# Shaping a minibinder against a plant SKP1-like protein

The target is an SKP1-like protein from flowering plants, one of a family of adaptors in SCF ubiquitin ligases. The site lies toward its C-terminus, where helices and loops present a mixture of hydrophobic and charged side chains.

Target sequence: MATEKKMITLKSADGEIFEVEEAVALESQTIKHMAEDDCVDNAIPLPNVESHVLAKVIEYCRKHVELAANDENKDTVKEFNDDFVNEIKADQSVLFDTILAANYLNIKSLLDLTCQTVADMIKGKAPEEIRKTFNIHNDFTPEEEAEIRKENEWAFE

Starting binder, a three-helix design: MSFSKFLLEYAIEIIKILLKYFGKDPSGYEVVKIIFKKLYKDMDEEDKKFIKFLMKEFKKEWKKLQ

In silico complex, binder last:
């Protein structure tokens, strides 16, 4: 009848349990290697990924498995990717945490997508526009900023 | 190598952002290298020198936080 889907249980850093289809979980090379070591009977702990970020990562992976299964073209994949990054970049801590999670979980397509998003947000912008885009407010003290300038002034002569 | 004062201000803002989000993460430098490669891809020679300067300065500041 219907092929029974194998499920992988994941445990986020903050302890939330996620049950995902095996194909979705195996989008992560890290999880794939852990599953190959016969860890699948217990929840696979992901100590570096909080639950709200893991939910976004799973959403990405599940959609990409779905799109591949339906043989969707590049334009449909691009539409999803554009919508996905537009959503997560509205909260930049989520964007940057998703980058770190994609790196920890070795999800190359997600890492590439999210790093490109940050690069595009920086590219071609003036300093004051970058400050507005990333909501940067006095992250360095005047002393720290002066030290960076002092250490590098000769390079800017 | 010489950069304008405008580029120094630009560099400082980029370093602030990347240190804010990646500065204390042990894999932060590796992730930031990927971001810089994306910035580097379609650049002329002067811009490539600027990005190499950013990578050097980010690595220096990142190491202080480890």
């Amino acid at each position: 009848m219907a092929t029974e889907k194998k499920m992988i249980t994941l445990k986020s850093a903050d302890g939330e349990i996620f049950e995902v289809e095996e194909a979705v979980a195996l989008e992560s090379q890290t999880i794939k290697h852990m599953a190959e070591d016969d860890c699948v009977d217990n929840a696979i702990p992901l100590p570096n990924v909080e639950s709200h970020v893991l939910a976004k990562v799973i959403e990405y992976c599940r959609k990409h498995v779905e799109l591949a299964a339906n043989d969707e073209n590049k334009d449909t994949v691009k539409e999803f990717n554009d919508d996905f990054v537009n959503e997560i970049k509205a909260d930049q801590s989520v964007l940057f945490d998703t980058i770190l999670a994609a790196n920890y979980l070795n999800i190359k397509s997600l890492l590439d997508l999210t790093c490109q998003t940050v690069a595009d947000m920086i590219k071609g912008k003036a300093p004051e526009e970058i400050r507005k885009t990333f909501n940067i407010h006095n992250d360095f003290t005047p002393e720290e900023e002066a030290e960076i300038r002092k250490e590098n002034e000769w390079a800017f002569e | 190598m010489s950069f304008s004062k405008f580029l120094l201000e630009y560099a400082i803002e980029i370093i602030k952002i990347l240190l804010k989000y990646f500065g204390k993460d042990p894999s932060g430098y590796e992730v930031v290298k990927i971001i810089f490669k994306k910035l580097y891809k379609d650049m002329d020679e002067e811009d490539k020198k600027f990005i190499k300067f950013l990578m050097k300065e980010f690595k220096k500041e990142w190491k202080k936080l480890q």

All structures and outcomes here are computed, with each effect judged by comparing modelled interfaces and none measured. Each step mutates the parent, the best design so far. Binder residues run from 1 to 66, and every residue with a higher number belongs to the target.

## Helix 1 and its neighbours

Step 1. Binder E9 grazes target P127, while E13 rests on P127 and forms a salt bridge with R131. Should E9->Q/E13->Q be considered a gain-of-binding variant?

Prediction: No, it is expected to lose binding, and the parent stays. Both glutamines touch P127, and Q13 also meets I130 and R131. Losing the polar link to R131 may outweigh the added packing.

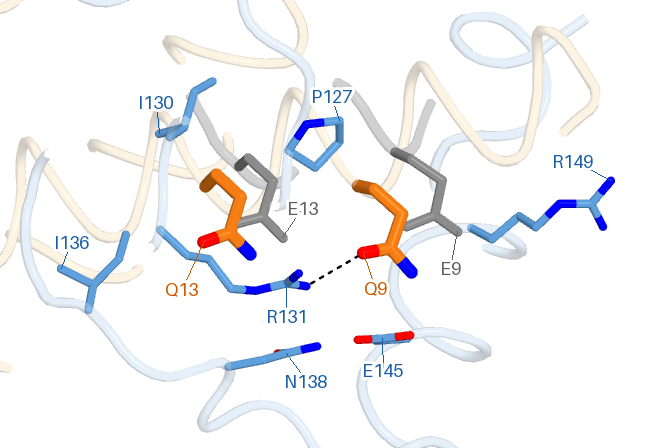
E9->Q/E13->Q near target P127, I130 and R131, with old side chains gray, new ones orange and target residues blue. Dashes in these pictures mark polar contacts in a single prediction; the text counts only contacts that most of the models share.

Step 2. Binder F3 touches target F156, Y21 meets Q92 and F96, D25 contacts L100 and hydrogen-bonds to Y104, and K60 brushes E151. What does F3->I/Y21->F/D25->W/K60->Y do to complex formation?

Prediction: It is disfavoured, so the mutations are dropped. I3 loses steady contact, F21 keeps only F96, and W25 only L100. The missing hydrogen bond and reduced packing could both contribute.

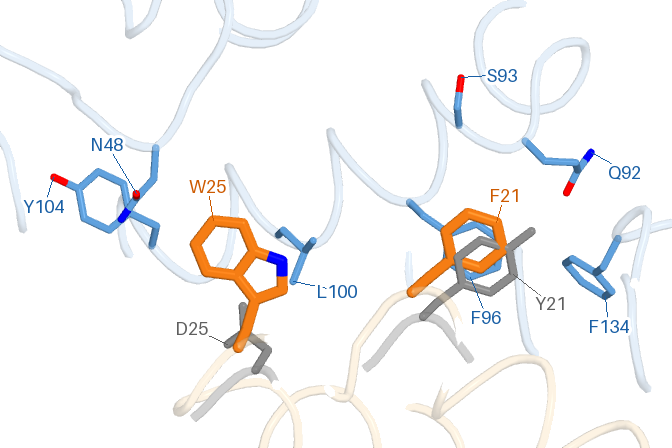
Y21->F/D25->W beside target Q92, F96, L100 and Y104.

Step 3. Binder Y10 hydrogen-bonds to the backbone of target I122, E13 pairs with R131, K38 pairs with D112, and E61 has no steady partner. With Y10->F/E13->Q/K38->Y/E61->H, is binding tightened or loosened?

Prediction: Greatly loosened, by the look of the model. F10, Q13 and Y38 still lie against the target, but the hydrogen bond and both salt bridges vanish. Packing apparently cannot make up for their combined loss.

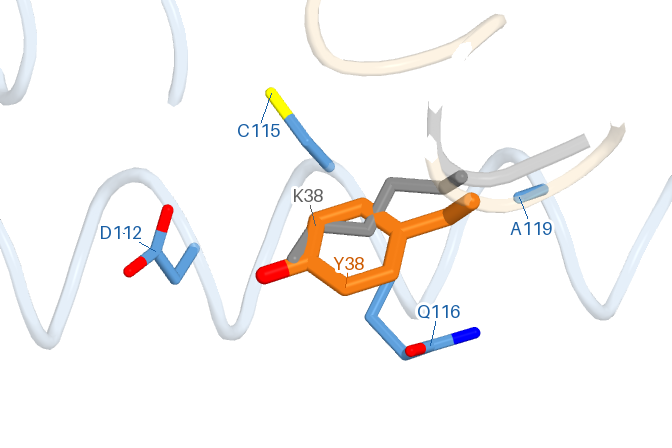
K38->Y among target D112, C115 and Q116.

Step 4. Binder Y10 lies against target P127 and I130, I12 against E145, F22 against F96, I99 and L100, and I35 against C115 and V118. What's the verdict on Y10->K/I12->L/F22->M/I35->E?

Prediction: Very unfavourable, with much weaker binding expected. The variant cannot be placed reliably, so its contacts are unknown. Putting charges at positions 10 and 35, which face hydrophobic surfaces, is a plausible cause.

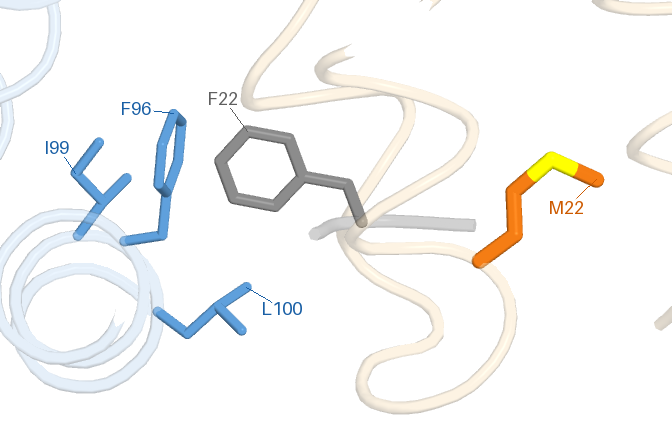
F22->M near target F96, I99 and L100, with the variant laid onto the parent's pose.

Step 5. Binder I14 touches target I122, I17 meets I130, F134 and I136, L39 meets A119, I122 and K123, and K60 grazes E151. How would you describe the impact of I14->Y/I17->V/L39->I/K60->E on binding?

Prediction: Negative, most likely. Y14 reaches I130, while V17 and the unchanged Y10 lose it. I39 gives up K123, and E60 has no steady contact. A bulkier residue at 14 beside a smaller one at 17 may fit this hydrophobic patch less well.

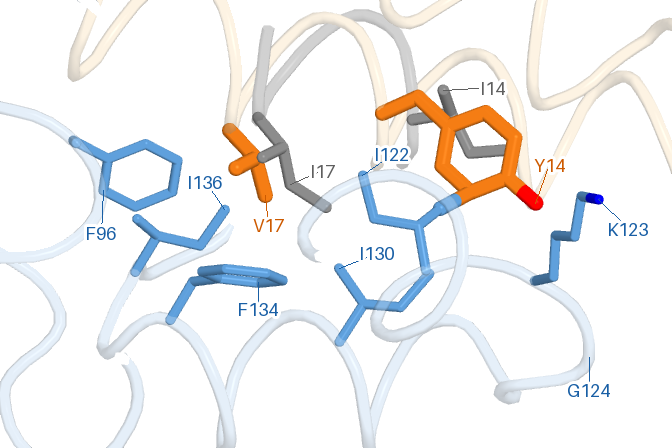
I14->Y/I17->V beside target I122, I130, F134 and I136.

Step 6. Binder E13 touches target P127 and pairs with R131, whereas M1 and E57 make no lasting contact. Should M1->Q/E13->D/E57->W be considered a gain-of-binding variant?

Prediction: No, modelled binding is about the same, and the parent stays. D13 keeps the salt bridge and trades P127 for I136, while W57 finds I148. A shorter acid seems tolerable, perhaps because it still reaches R131.

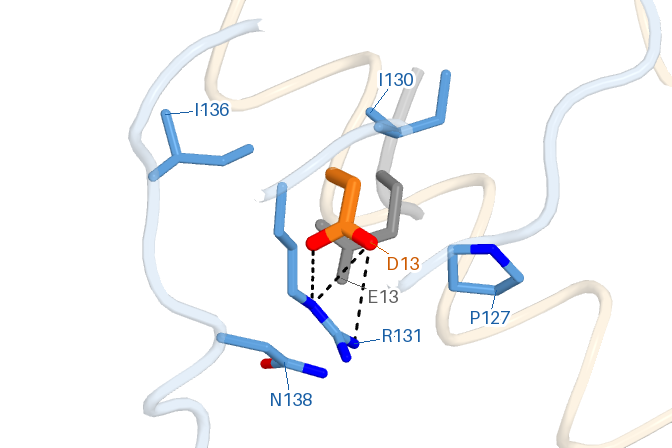
E13->D near target P127, R131 and I136.

## Contacts across the three helices

Step 7. Binder F3 and L8 share target F156, L8 also touches R149, K16 rests on F140, and V31 on N103. How does F3->V/L8->F/K16->Y/V31->Y affect complex formation?

Prediction: It is strongly disfavoured. All the new aromatics spread across more surface, with Y16 hydrogen-bonding to D139 and the H137 backbone, and Y31 to N103. However, V3 hardly reaches F156, and binder S27 loses its bond to N103. The contacts do not readily explain so large a drop.

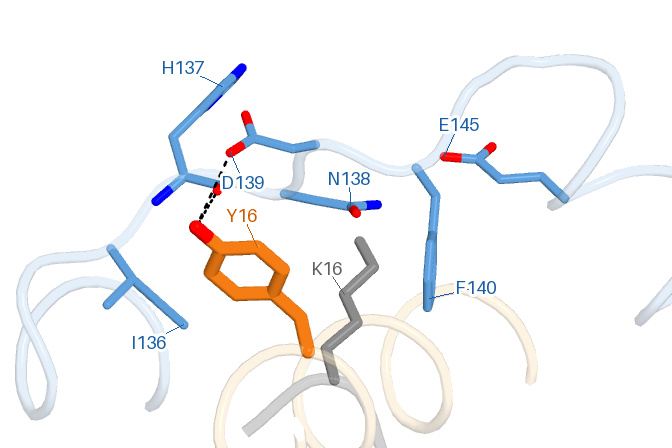
K16->Y along target I136, H137, N138, D139 and F140.

Step 8. Binder I35 sits against target C115 and V118, and E57 has no regular partner. With I35->T/E57->Y, is binding tightened or loosened?

Prediction: Much looser, as modelled. T35 touches V118 and A119 but loses C115, Y57 meets I148, and binder K16 ends up near the similarly charged R131. A small polar threonine probably suits the hydrophobic helix face poorly, though its effect is not isolated.

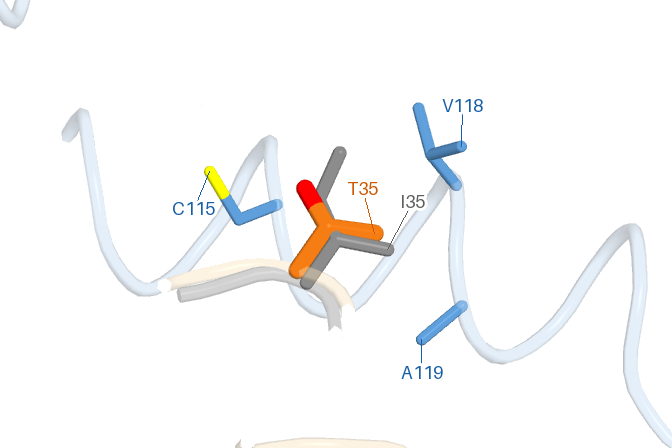
I35->T facing target C115, V118 and A119.

Step 9. Binder K60 only skims target E151, and E61 holds no steady contact. What's the verdict on K60->N/E61->P?

Prediction: Strongly unfavourable, with far weaker computed binding. Neither new residue engages the target, yet the binder shifts, losing contacts from F6 to P127, D25 to L100 and S27 to N103. Proline lacks the backbone hydrogen that a helix uses for bonding, so it may distort helix 3.

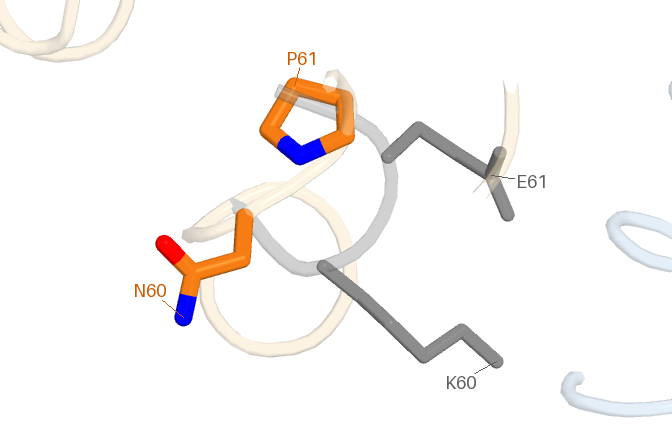
K60->N/E61->P, with the old binder laid onto the new pose and no target residue close enough to draw.

Step 10. Binder M1 has no steady partner, E13 touches target P127 and pairs with R131, and Y21 contacts Q92 and F96. How would you describe the impact of M1->S/E13->T/Y21->N on binding?

Prediction: Positive, most likely, and this variant becomes the parent. T13 lies against I130 and hydrogen-bonds to R131, while N21 retains F96. Elsewhere, binder S4 and L7 gain F156, and K38 gains a backbone hydrogen bond to K123. Threonine may suit this mixed surface by offering both a methyl and a hydroxyl, but the gain belongs to the whole set.

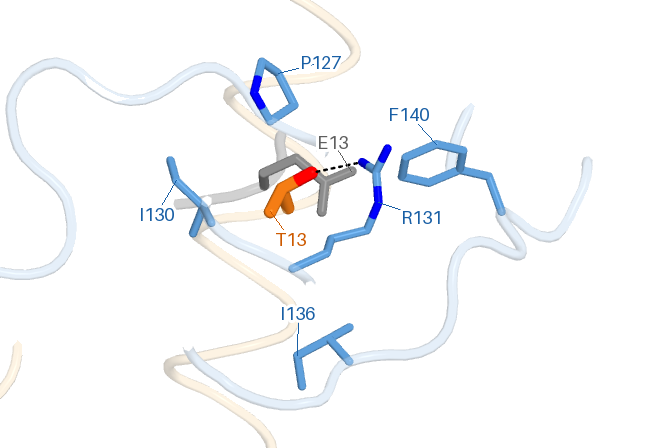
E13->T beside target P127, I130 and R131.

Step 11. Binder I17 now contacts target F134 and I136, M43 makes no lasting contact, and E57 sits near the equally negative E151. Should I17->L/M43->Q/E57->L be considered a gain-of-binding variant?

Prediction: No, the computed effect is neutral, and the parent is kept. L17 adds I122, and L57 exchanges the charge mismatch for contact with I148. The contacts leave the lack of improvement unexplained.

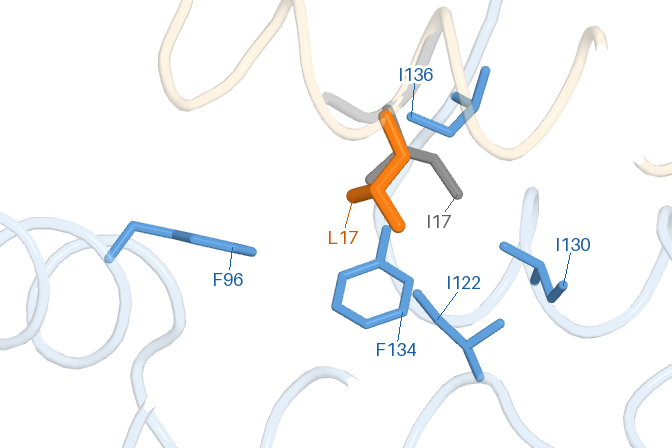
I17->L among target I122, F134 and I136.

## The binder's first loop and the target's tail

Step 12. Binder L7 touches target F156, D25 contacts L100 and hydrogen-bonds to Y104, F50 brushes W154, and E61 is unengaged. What outcome does L7->V/D25->F/F50->Y/E61->Y have for complex formation?

Prediction: It is disfavoured. Y50 reaches A155 and Y61 reaches I148, but F25 loses the Y104 bond, and both V7 and binder S4 leave F156. A poorer hold on the target's tail may be part of the cost.

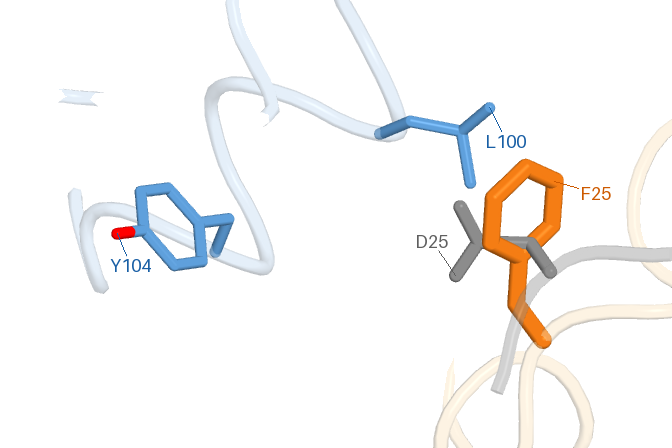
D25->F next to target L100 and Y104.

Step 13. Binder S4 touches target F156 and hydrogen-bonds to the E157 backbone, while S27 bonds to N103. With S4->W/S27->L, is binding tightened or loosened?

Prediction: Loosened, by the look of the model. W4 contacts R149 and F156, binder L8 loses F156, and L27 merely grazes N103. Both serine hydrogen bonds disappear, suggesting that small polar groups serve these spots better than bulk.

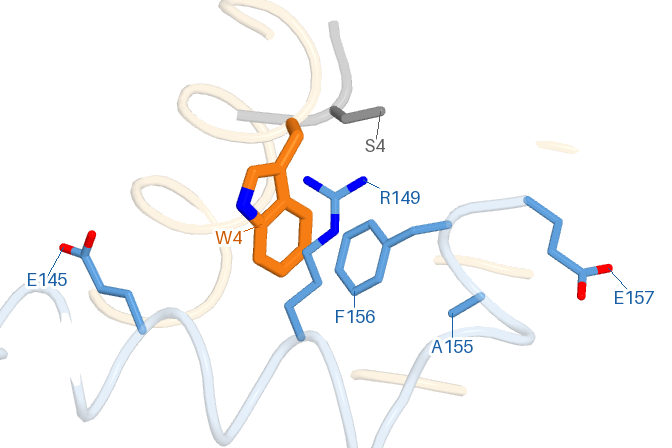
S4->W near target R149, F156 and E157.

## Helices 1 and 2 against mixed surfaces

Step 14. Binder L8 rests on target I148 and F156. K38 lies along C115 and Q116, pairs with D112 and makes a backbone hydrogen bond to K123. What's the verdict on L8->N/K38->V?

Prediction: Unfavourable, with a large expected loss of binding. N8 touches R149 and F156, and V38 only Q116 and A119. As in step 3, a steep fall accompanies loss of the D112 salt bridge, although making position 8 polar could also hurt.

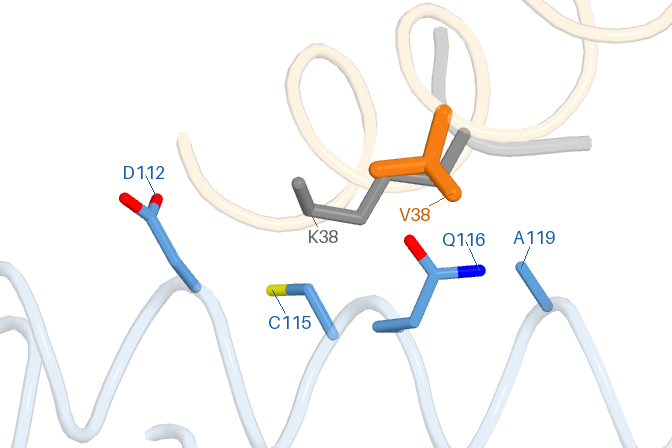
K38->V opposite target D112, Q116 and A119.

Step 15. Binder I12 touches target F140 and E145, T13 meets I130 and bonds to R131, E57 is near E151, and K59 has no steady contact. How would you describe the impact of I12->L/T13->E/E57->L/K59->E on binding?

Prediction: Negative, most likely, even though E13 restores the R131 salt bridge. L12 trades F140 for I148, which L57 also gains and binder L8 loses. This reshuffled packing may be costly, and the salt bridge is not enough to produce a gain.

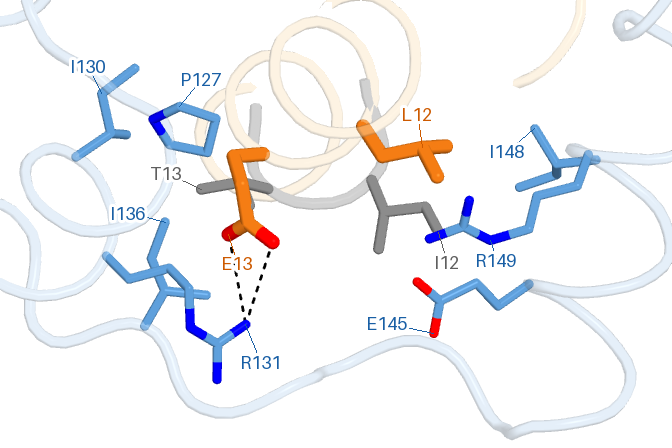
I12->L/T13->E near target I130, R131, E145 and I148.

Step 16. Binder I15 has no lasting target contact, while I17 lies against F134 and I136. Should I15->L/I17->L be considered a gain-of-binding variant?

Prediction: Yes, it is expected to gain binding, and both leucines carry forward. L17 adds I122, L15 brushes I148, and binder K16 gains I136. Leucine's shape may fill the hydrophobic patch better. Yet L17 makes the same contacts in the neutral step 11, so either L15 matters or the other mutations there mask a benefit.

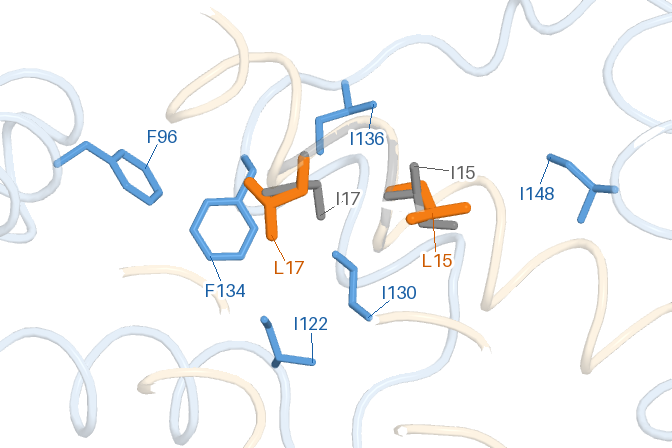
I15->L/I17->L with target I122, F134, I136 and I148.

Step 17. Binder K20 hydrogen-bonds to the backbone of target F134 and N135. D25 touches L100, V31 meets I99 and N103, and I34 meets L111 and C115. What happens to complex formation with K20->D/D25->L/V31->H/I34->M?

Prediction: It is heavily disfavoured. L25 and M34 keep the same partners, but H31 loses I99 and D20 disengages. Aspartate cannot donate hydrogen bonds to backbone carbonyls as lysine does, which may explain part of the drop.

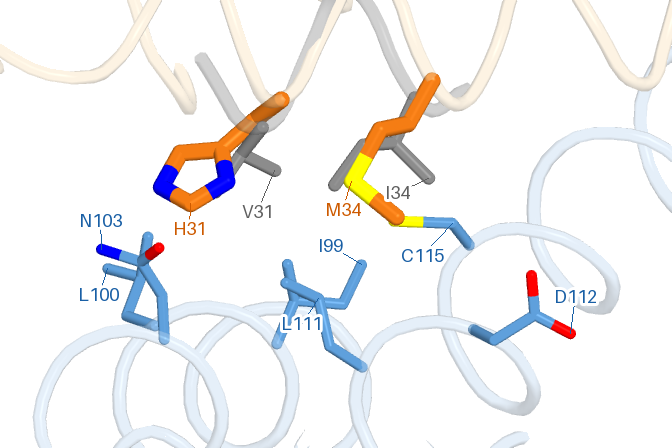
V31->H/I34->M beside target I99, N103, L111 and C115.

Step 18. Binder K20 holds those same backbone groups, N21 touches target F96, K38 pairs with D112, and D42 skims K123. With K20->G/N21->S/K38->R/D42->I, is binding tightened or loosened?

Prediction: Loosened a great deal in the model. S21 keeps F96, R38 keeps the salt bridge, and I42 engages A119 and K123, but G20 loses contact. Removing K20 is again a suspect, and glycine may also destabilise helix 1.

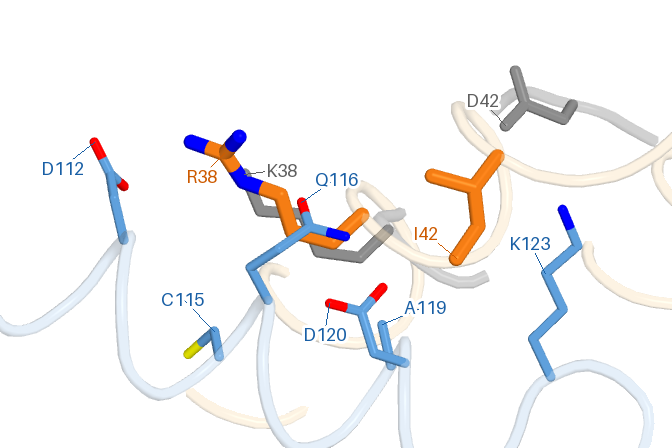
K38->R/D42->I along target D112, Q116, A119 and K123.

Step 19. Binder I12 touches target F140 and E145, K16 pairs with D139, L39 rests on A119 and I122, and E61 lacks a steady partner. What's the verdict on I12->K/K16->R/L39->I/E61->R?

Prediction: Favourable, with improved binding expected, and all four mutations are kept. K12 retains F140, adds N138 and forms a salt bridge with E145. R16 preserves the D139 pairing, I39 adds K123, and R61 lightly brushes F140, E144, E147 and I148. Extra positive charge plausibly complements this acidic stretch, though no single mutation can take the credit.

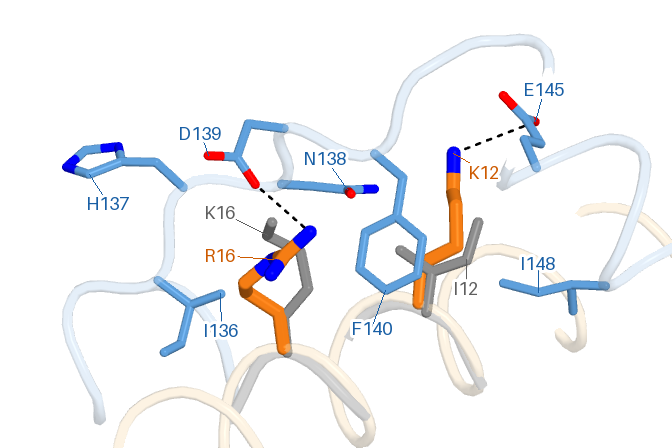
I12->K/K16->R near target N138, D139, F140 and E145.

## The whole interface

The best design comes from step 19. It combines M1->S/I12->K/E13->T/I15->L/K16->R/I17->L/Y21->N/L39->I/E61->R and is predicted to bind far better than the start, with a confidently modelled interface.

Final sequence: SSFSKFLLEYAKTILRLLLKNFGKDPSGYEVVKIIFKKIYKDMDEEDKKFIKFLMKEFKKRWKKLQ

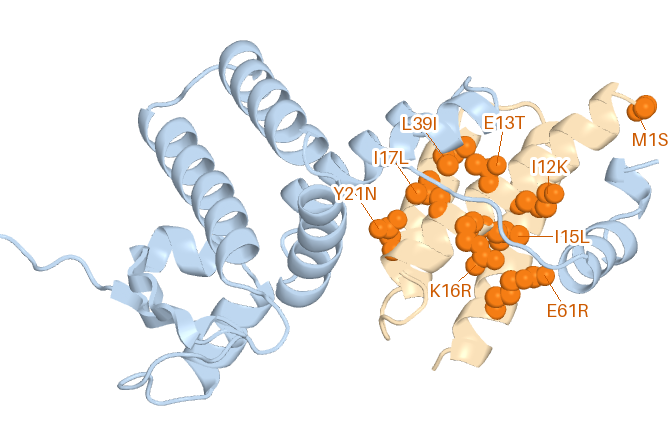
The final complex, with the target pale blue, the binder pale orange and side chains that differ from the start as orange spheres.

What does this target want from a binder? The predictions favour a closely fitted hydrophobic core. Binder Y10, I14 and L17 cover target I122, P127, I130, F134 and I136, while F22 meets F96, I99 and L100. Aliphatic residues at 31, 34, 35 and 39 line the target's helices, and L7, L8, F50 and F53 gather around target F156.

Around that core, they favour well-matched polar groups: threonine at binder position 13 for target R131, lysine at 20 for the backbone near N135, small hydrogen-bonding residues at 4 and perhaps 27, and positive side chains at 12, 16 and 38 for E145, D139 and D112 respectively.

Because the mutations come in groups, advice on any one position is an inference. With that caution, the predictions argue against polar or charged residues at 35, removing the positive charge at 20 or 38, placing proline in helix 3, and adding bulky aromatics simply to touch more surface.